Side-chain choices for a nanobody against a Gilliamella DUF4123 protein

The chemical problem at this site on the Gilliamella DUF4123 domain-containing protein was that greasy and charged groups lay side by side. Its mostly helical surface mixed phenylalanine, methionine and cysteine with carboxylates and lysines. A binder has to bury the nonpolar parts of such a surface while leaving the charges either water or a polar partner.

Target sequence: MTTPKTSLPQFSITENIPESINGELGHRHEDEPVYCYAIVDCAHFDACFYKMFIKNPNITSYPLLADTPYSKSSEAGPLLVKIEPDREENQDIINEILFAQEEKPSVLWFWSKLPFLVLKKYLKELLFAENQDGKKYFLRFYDPRCFIDMLEIFKADNNIDRYLKKIECWAYYLDSQYYYINKDS

Starting nanobody (VHH): QVQLVESGGGLVQAGGSLRLSCAASGFTFSGGPVAWFRRAPGKEREFVAYIVWLSGYTEYTDSVKGRFTISRDHAKNTVSLQMNSLRPEDTAVYYCAKAVGFSKNEYDYWGQGTRVTVSA

Folding the sequences together gives this model.
């Protein structure tokens, strides 16, 4: 059973993580903006779910399997979405993501000062691991059901941990509740 | 008590227009697509268009693109299909269907259908 393993010093508990987290982060008075992102696991859903992101010019999204050997599976892969709640055109898509995460364990939220293009590269690299024999594996690190365990593995690798420290907070919805992990946990 | 009710079908000459409506009774539409399908005499049911209820995203089958427009009205809890430049090939029974969410390639609720006849 997954329970919160860390505290969220900059967030309050809420039923609607994107609005609560955006409100707190959006009211920060820092010099650098903090952006909200989601990785959506399209494997849970039919193709119309994936298409409503990719074919929408008002939504910044990227199928993380693109330009990999698994690119033909992009409609069932992890989709990186920039969450821009202040843009009116994005409200409806955010509501669909919120509905989808209640249907299936399918959404990993995170906040970072890093821009979309930088995150795109780093997150794609996290999808693939290599053992000591040179065998390559696909890692579903974005799956809410195993994210905490994957995060512990990543923290043990100094090369990966260096970039994970650029993520201010992670959040996911599982078993009808939200879980939060800050970067210092 | 939970049902979808289509209306707006009828007889129309080629080149004409019809507006179909689909209302939900006993529930409010939620996330996931609401779609129109049609079944012509002697043929299998085929997809026409869908709209994702919360996001407003739409898709159309190729034969109706530019002629048909699907829309939603959250306040009335309805989905509509505006059909313009109708052709005899559009003659069919039109069905409204609602999928709850996106987790399967199937629709959970279906209407009884409304007949559209397009005369030459």
């Amino acid at each position: 059973m997954t329970t919160p393993k860390t505290s969220l010093p900059q967030f309050s508990i809420t039923e609607n993580i994107p609005e609560s987290i955006n409100g707190e982060l959006g009211h920060r008075h820092e010099d650098e903006p903090v952006y909200c992102y989601a990785i959506v696991d399209c494997a849970h859903f039919d193709a119309c779910f994936y298409k409503m992101f990719i074919k929408n010019p008002n939504i910044t999204s990227y199928p993380l399997l693109a330009d990999t050997p698994y690119s033909k599976s992009s409609e069932a892969g992890p989709l990186l979405v920039k969450i821009e709640p202040d843009r009116e055109e994005n409200q409806d898509i955010i509501n669909e993501i919120l509905f989808a995460q209640e249907e299936k364990p399918s959404v990993l939220w995170f906040w970072s000062k890093l821009p979309f293009l930088v995150l795109k590269k780093y997150l794609k690299e996290l999808l693939f691991a290599e053992n000591q024999d040179g065998k390559k594996y696909f890692l579903r690190f974005y799956d809410p059901r195993c994210f905490i365990d994957m995060l512990e593995i990543f923290k043990a690798d100094n090369n990966i941990d260096r970039y994970l420290k650029k993520i201010e907070c992670w959040a996911y919805y599982l078993d009808s509740q939200y879980y939060y992990i800050n970067k210092d946990s | 008590q939970v049902q979808l009710v289509e209306s707006g079908g009828g007889l129309v000459q080629a080149g004409g227009s019809l507006r179909l409506s689909c209302a939900a009774s006993g529930f409010t539409f939620s996330g996931g697509p609401v779609a129109w399908f049609r079944r012509a005499p002697g043929k299998e049911r085929e997809f026409v268009a869908y709209i994702v209820w919360l996001s407003g995203y739409t898709e159309y089958t190729d034969s109706v693109k530019g002629r048909f427009t699907i829309s939603r009205d959250h306040a009335k809890n309805t989905v509509s299909l505006q059909m313009n430049s109708l052709r005899p090939e559009d003659t069919a029974v039109y069905y409204c269907a609602k999928a709850v969410g996106f987790s399967k390639n199937e629709y959970d609720y279906w209407g009884q259908g409304t007949r559209v006849t397009v005369s030459a």

All structures and binding changes here came from a computational model, and none was measured. Numbering runs sequentially along each chain, with no antibody scheme, and every swap was made in the binder.

1. F102V changed Phe102 in CDR3, which sat against target Phe45, Cys48, Phe49, Met52 and Glu96 while its backbone hydrogen-bonded to Asp46 and Glu103. With this swap, the predicted verdict for binding was severe impairment, and the start remained the running best. The model could not place the variant reliably. Valine is hydrophobic too, but it was probably too short to fill the space the ring had occupied.

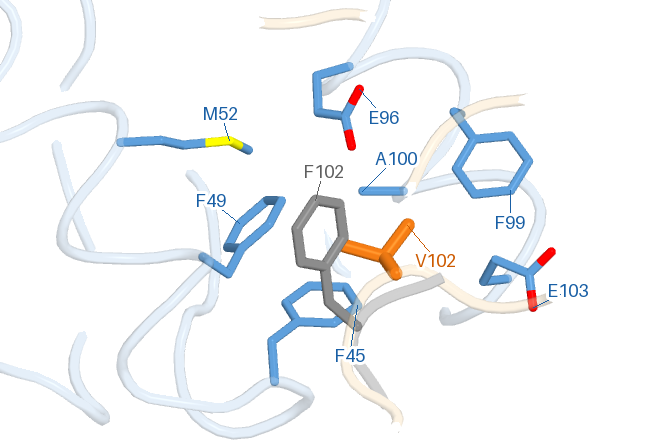
F102V beside target Phe45, Phe49, Met52 and Glu96, with the old side chain gray, the new one orange and target residues blue. In every panel, a dashed line is a polar contact in that particular model; a bond that most other predictions lack is treated as absent in the text.

2. Y57Q and S103V came together. In CDR2, Tyr57 lay against target Lys51, Met52 and Lys55, while Ser103 in CDR3 hydrogen-bonded to target Glu103. The pair rendered the binder far less potent in the prediction and was dropped. No dependable binding geometry emerged. Losing either the aromatic face or the serine hydroxyl could have been responsible.

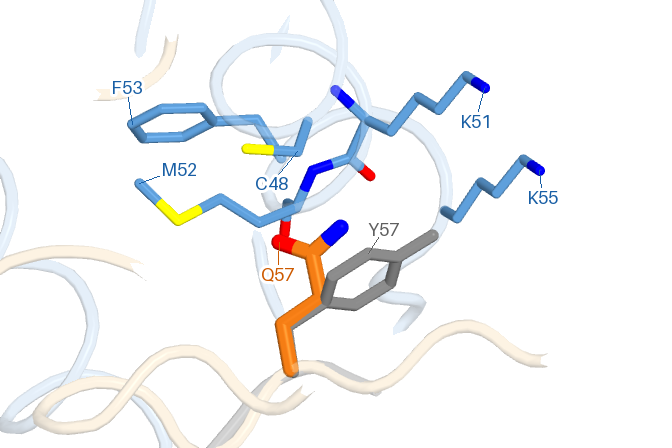
Y57Q overlaid on the earlier pose, near target Lys51, Met52 and Lys55.

3. G31K gave a side chain to Gly31 in CDR1, which only grazed target Glu96 and Phe99. When it went in, predicted affinity fell sharply, so glycine stayed. The variant's placement was uncertain. A nearby glutamate did not make lysine a good fit, perhaps because the loop needed glycine's small size or backbone freedom.

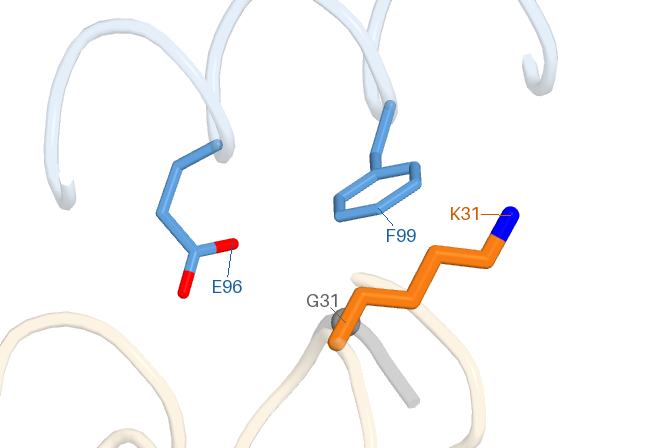
G31K with target Glu96 and Phe99.

4. S55R replaced Ser55 in CDR2, which touched target Ile93 and Glu96 and made a backbone hydrogen bond to the latter. The computed verdict was much worse binding, and the swap was discarded. There was no trustworthy complex to inspect, but a long, charged arginine may have been hard to accommodate where serine fitted closely.

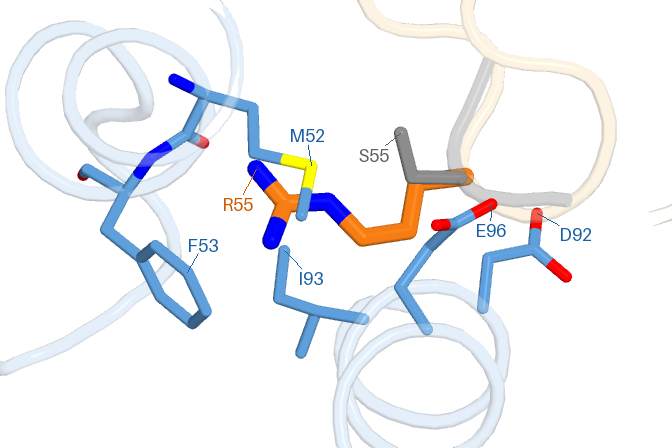
S55R overlaid on the earlier pose, near target Asp92, Ile93 and Glu96.

5. S55F put an aromatic ring on the same position, beside target Ile93 and Glu96. The predicted result was impaired binding, though less severely than with arginine, and serine was retained. Again the model settled on no clear arrangement. Since a charged and a neutral replacement both lost, bulk was a plausible shared cause.

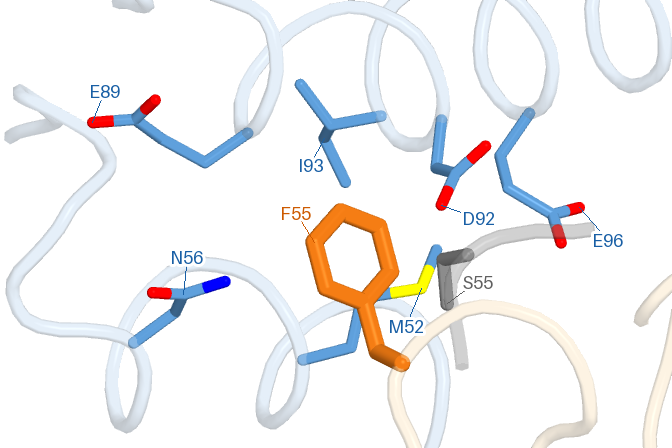
S55F with target Met52, Asn56, Ile93 and Glu96.

6. G31L and Y50W enlarged both the CDR1 glycine near target Glu96 and Phe99 and the CDR2 tyrosine resting on target Cys48. Together they made the binder far less potent in the model, and neither was kept. The binding mode was unresolved. This fitted a need for glycine at position 31, although the tryptophan could also have caused crowding.

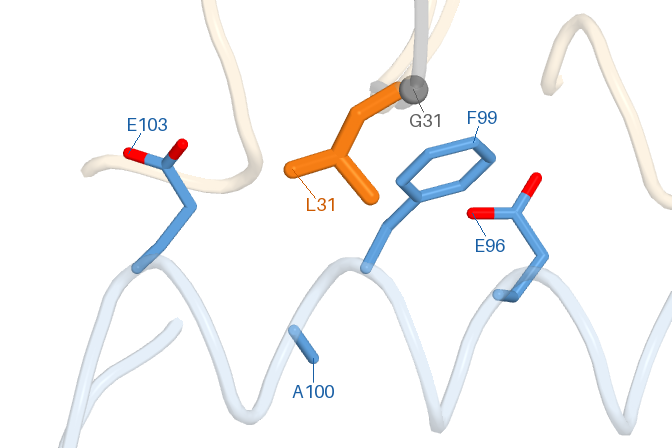
G31L with target Glu96, Phe99, Ala100 and Glu103.

7. S30R lengthened Ser30 in CDR1, which contacted target Phe99. With arginine in place, predicted affinity rose, and this variant became the running best. Arg30 kept the Phe99 contact and added a salt bridge to target Glu102. The likely advantage was reach, since arginine can lie along a ring and still deliver its charge to a carboxylate beyond.

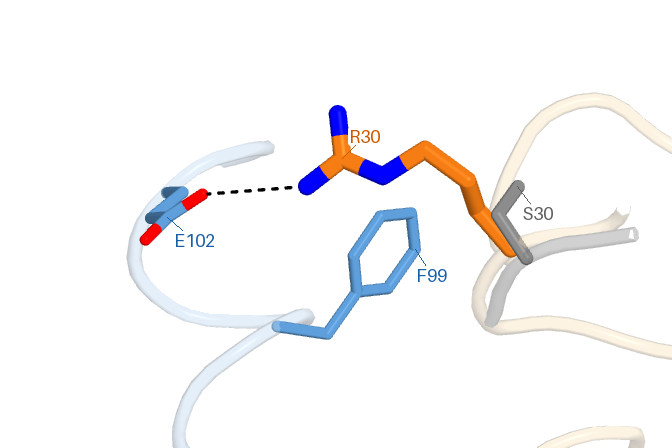
S30R with target Phe99 and Glu102.

8. K104P altered Lys104 in CDR3, which leaned on target Phe45 and hydrogen-bonded to the backbone of target Ala43. The modelled verdict was worse binding than the S30R design, which stayed in place. The nanobody adopted a different pose, with Pro104 against target Arg145. Proline restricts the backbone and lacks lysine's hydrogen-bond donors, either of which might have disfavored the earlier arrangement.

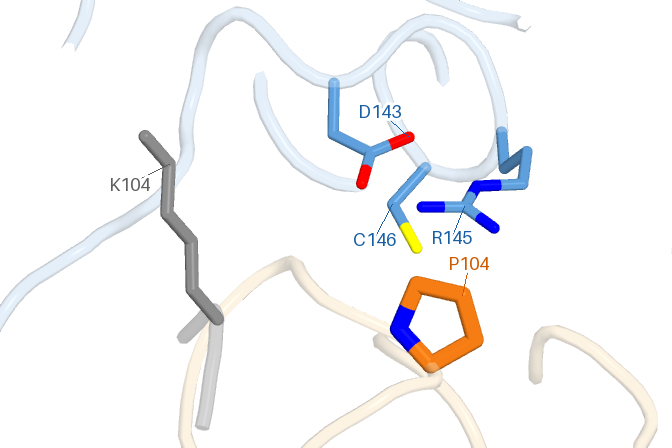
K104P near target Asp143, Arg145 and Cys146, with the old binder overlaid on the variant's pose.

9. G32L changed Gly32 in CDR1, whose backbone hydrogen-bonded to target Glu96. Once leucine was introduced, the prediction was a large impairment, and the swap was set aside. No reliable pose was found. A side chain here may have crowded the interface or bent the backbone away from the glutamate.

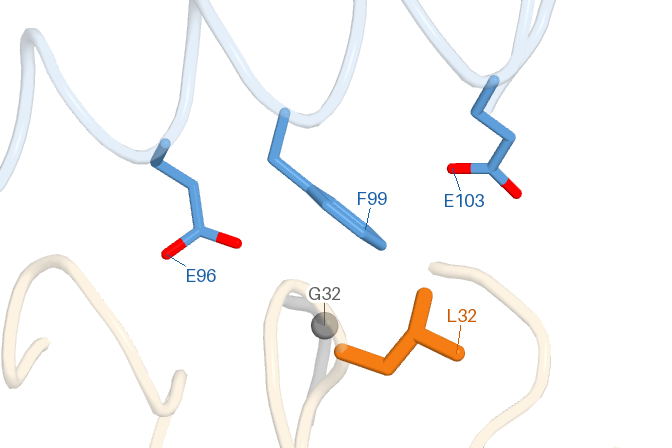
G32L overlaid on the earlier pose, near target Glu96, Phe99 and Glu103.

10. F102L returned to the CDR3 ring seated among target Phe45, Cys48, Phe49, Met52 and Glu96. It left the binder far less potent by computation, so Phe102 stayed. As with valine, the complex could not be modelled with confidence. Even a larger aliphatic group fell short, suggesting that this patch wanted the size and flat shape of a ring.

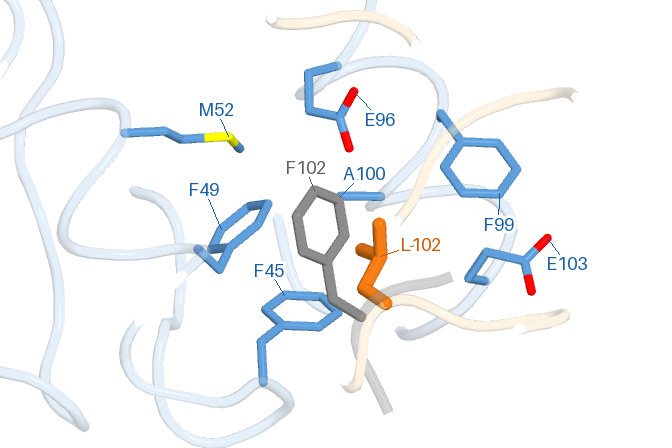
F102L with target Phe45, Phe49, Met52 and Phe99.

11. S103K replaced Ser103 in CDR3, which in the running best only brushed target Asp46 and Glu103. When lysine went in, computed affinity rose, and the swap was carried forward with S30R. Lys103 itself made only marginal contact with Asp46, but binder Asn105 gained a backbone hydrogen bond to that aspartate. The benefit may have been indirect, through a loop adjustment or general attraction to an acidic neighborhood.

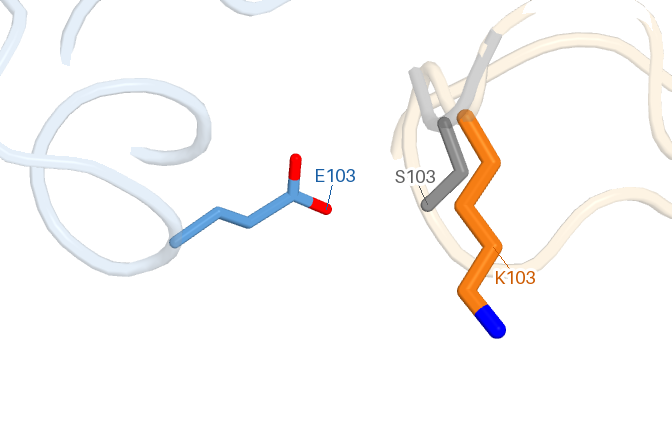
S103K with target Glu103.

12. S55I and K104I shared a round. Binder Ser55 touched target Ile93 and Glu96, while binder Lys104 contacted target Ala43, Phe45 and Asp46. Predicted binding held about steady, and the running best was unchanged. The pose shifted, putting Ile55 against target Met52, Lys55 and Asn56, and Ile104 against target Phe45. The Arg30 salt bridge disappeared, and a backbone hydrogen bond to target Glu96 passed from binder Leu54 to Gly31. Gains and losses apparently cancelled.

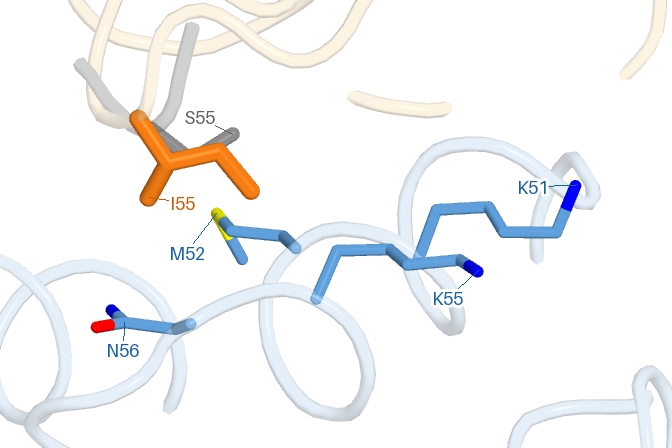
S55I near target Met52, Lys55 and Asn56, with the old binder overlaid on the variant's pose.

13. L54F was paired with K104L. In CDR2, Leu54 lay against target Asn95, Glu96 and Phe99, and in CDR3, Lys104 still met target Ala43, Phe45 and Asp46. With both introduced, the predicted verdict was a large improvement, giving a new running best. Phe54 kept the packing on Asn95 and Glu96 and the backbone bond to Glu96. Leu104 nestled against target Asp46 and Cys48, with a backbone hydrogen bond to Asp46. Binder Phe102 also reached target Phe99 and Ala100, and binder Ser55 reached target Met52. Losses included the contact of binder Pro33 with Cys48 and the salt bridge from binder Glu59 to target Lys55. Better nonpolar seating probably outweighed these, but neither swap could be credited alone.

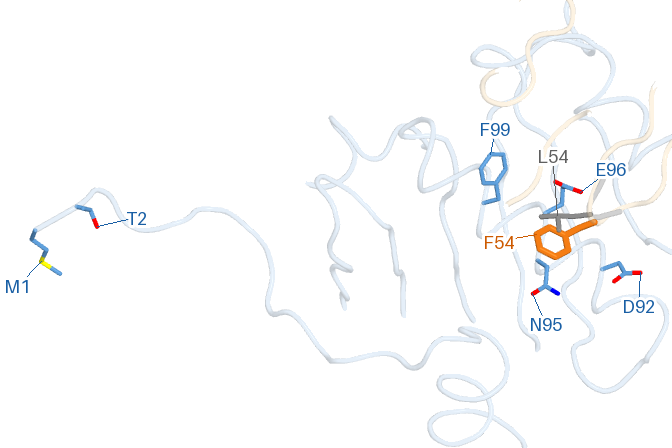
L54F with target Asp92, Asn95, Glu96 and Phe99.

14. G31W put the largest side chain on the CDR1 glycine that skimmed target Glu96 and Phe99. It rendered the binder far less potent in the model and was not kept. Trp31 lay against target Phe45, Glu96, Phe99, Ala100 and Glu103 and hydrogen-bonded to Glu96. However, binder Gly32 lost its bond to Glu96, binder Val52 its packing there, and binder Phe102 its contact with Phe99. The indole seemed to displace interactions worth more than its own.

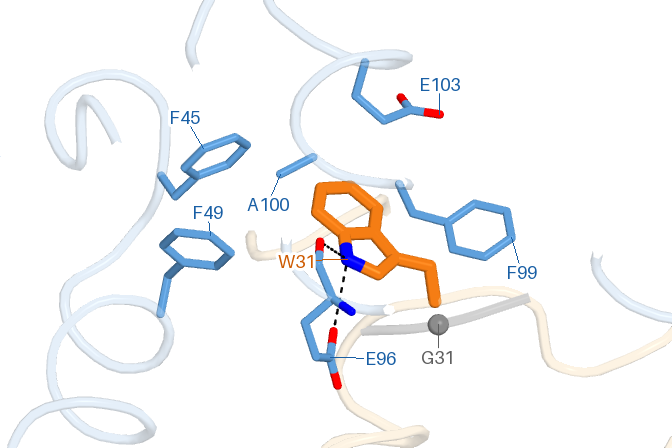
G31W near target Phe45, Glu96 and Phe99, with the old binder overlaid on the variant's pose.

15. S55Y came with G101N. Binder Ser55 now touched target Met52 and kept its backbone bond to Glu96, while Gly101 in CDR3 scarcely met target Phe99 and Glu103. When both went in, predicted affinity fell steeply, and the running best stood. Tyr55 added contacts with target Asn56 and Ile93, and Asn101 met target Phe45, but binder Leu104 lost its packing on Asp46. These contacts did not explain so large a drop, though crowding or loop strain might.

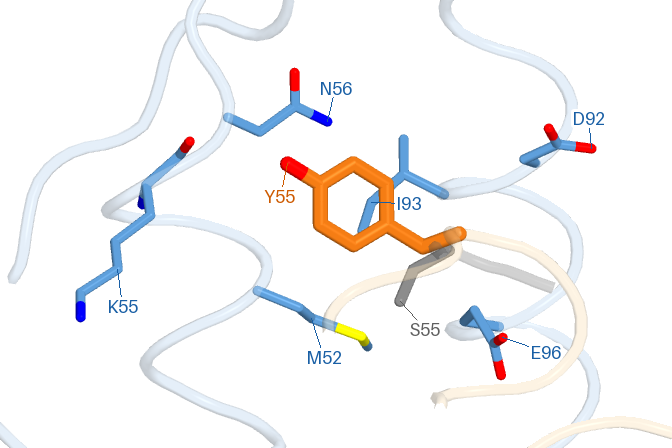
S55Y with target Met52, Asn56, Ile93 and Glu96.

The best design overall came from round 13 and carried S30R, L54F, S103K and K104L. It was predicted to bind far better than the start, with a confidently modelled interface.

Final sequence: QVQLVESGGGLVQAGGSLRLSCAASGFTFRGGPVAWFRRAPGKEREFVAYIVWFSGYTEYTDSVKGRFTISRDHAKNTVSLQMNSLRPEDTAVYYCAKAVGFKLNEYDYWGQGTRVTVSA

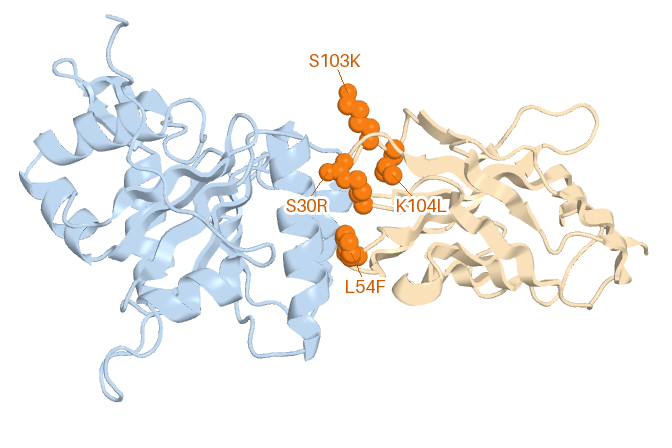
The final complex, with the target pale blue, the binder pale orange and side chains that differ from the start as orange spheres.

For this target, the predictions favored phenylalanine at binder position 102, covering the patch around target Phe45, Phe49, Met52 and Phe99. They also favored binder backbone hydrogen bonds to the target's acids, from positions 32, 54 and 55 to Glu96 and from 102 and 104 to Asp46. Binder Tyr50, Val52 and Tyr57 supplied surrounding packing, and Phe54 and Leu104 were favored as a pair. Positive charge suited binder position 30, which reached target Glu102, and position 103. Binder Glu59 and Arg72, never varied, finished in salt bridges with target Lys51 and Asp92, respectively.

The predictions argued against aliphatic replacements for binder Phe102, bulky residues in place of Gly31 or Gly32, arginine or aromatics at 55, and proline at 104. Extra contacts alone were a poor guide, so check what a larger side chain displaces as well as what it touches.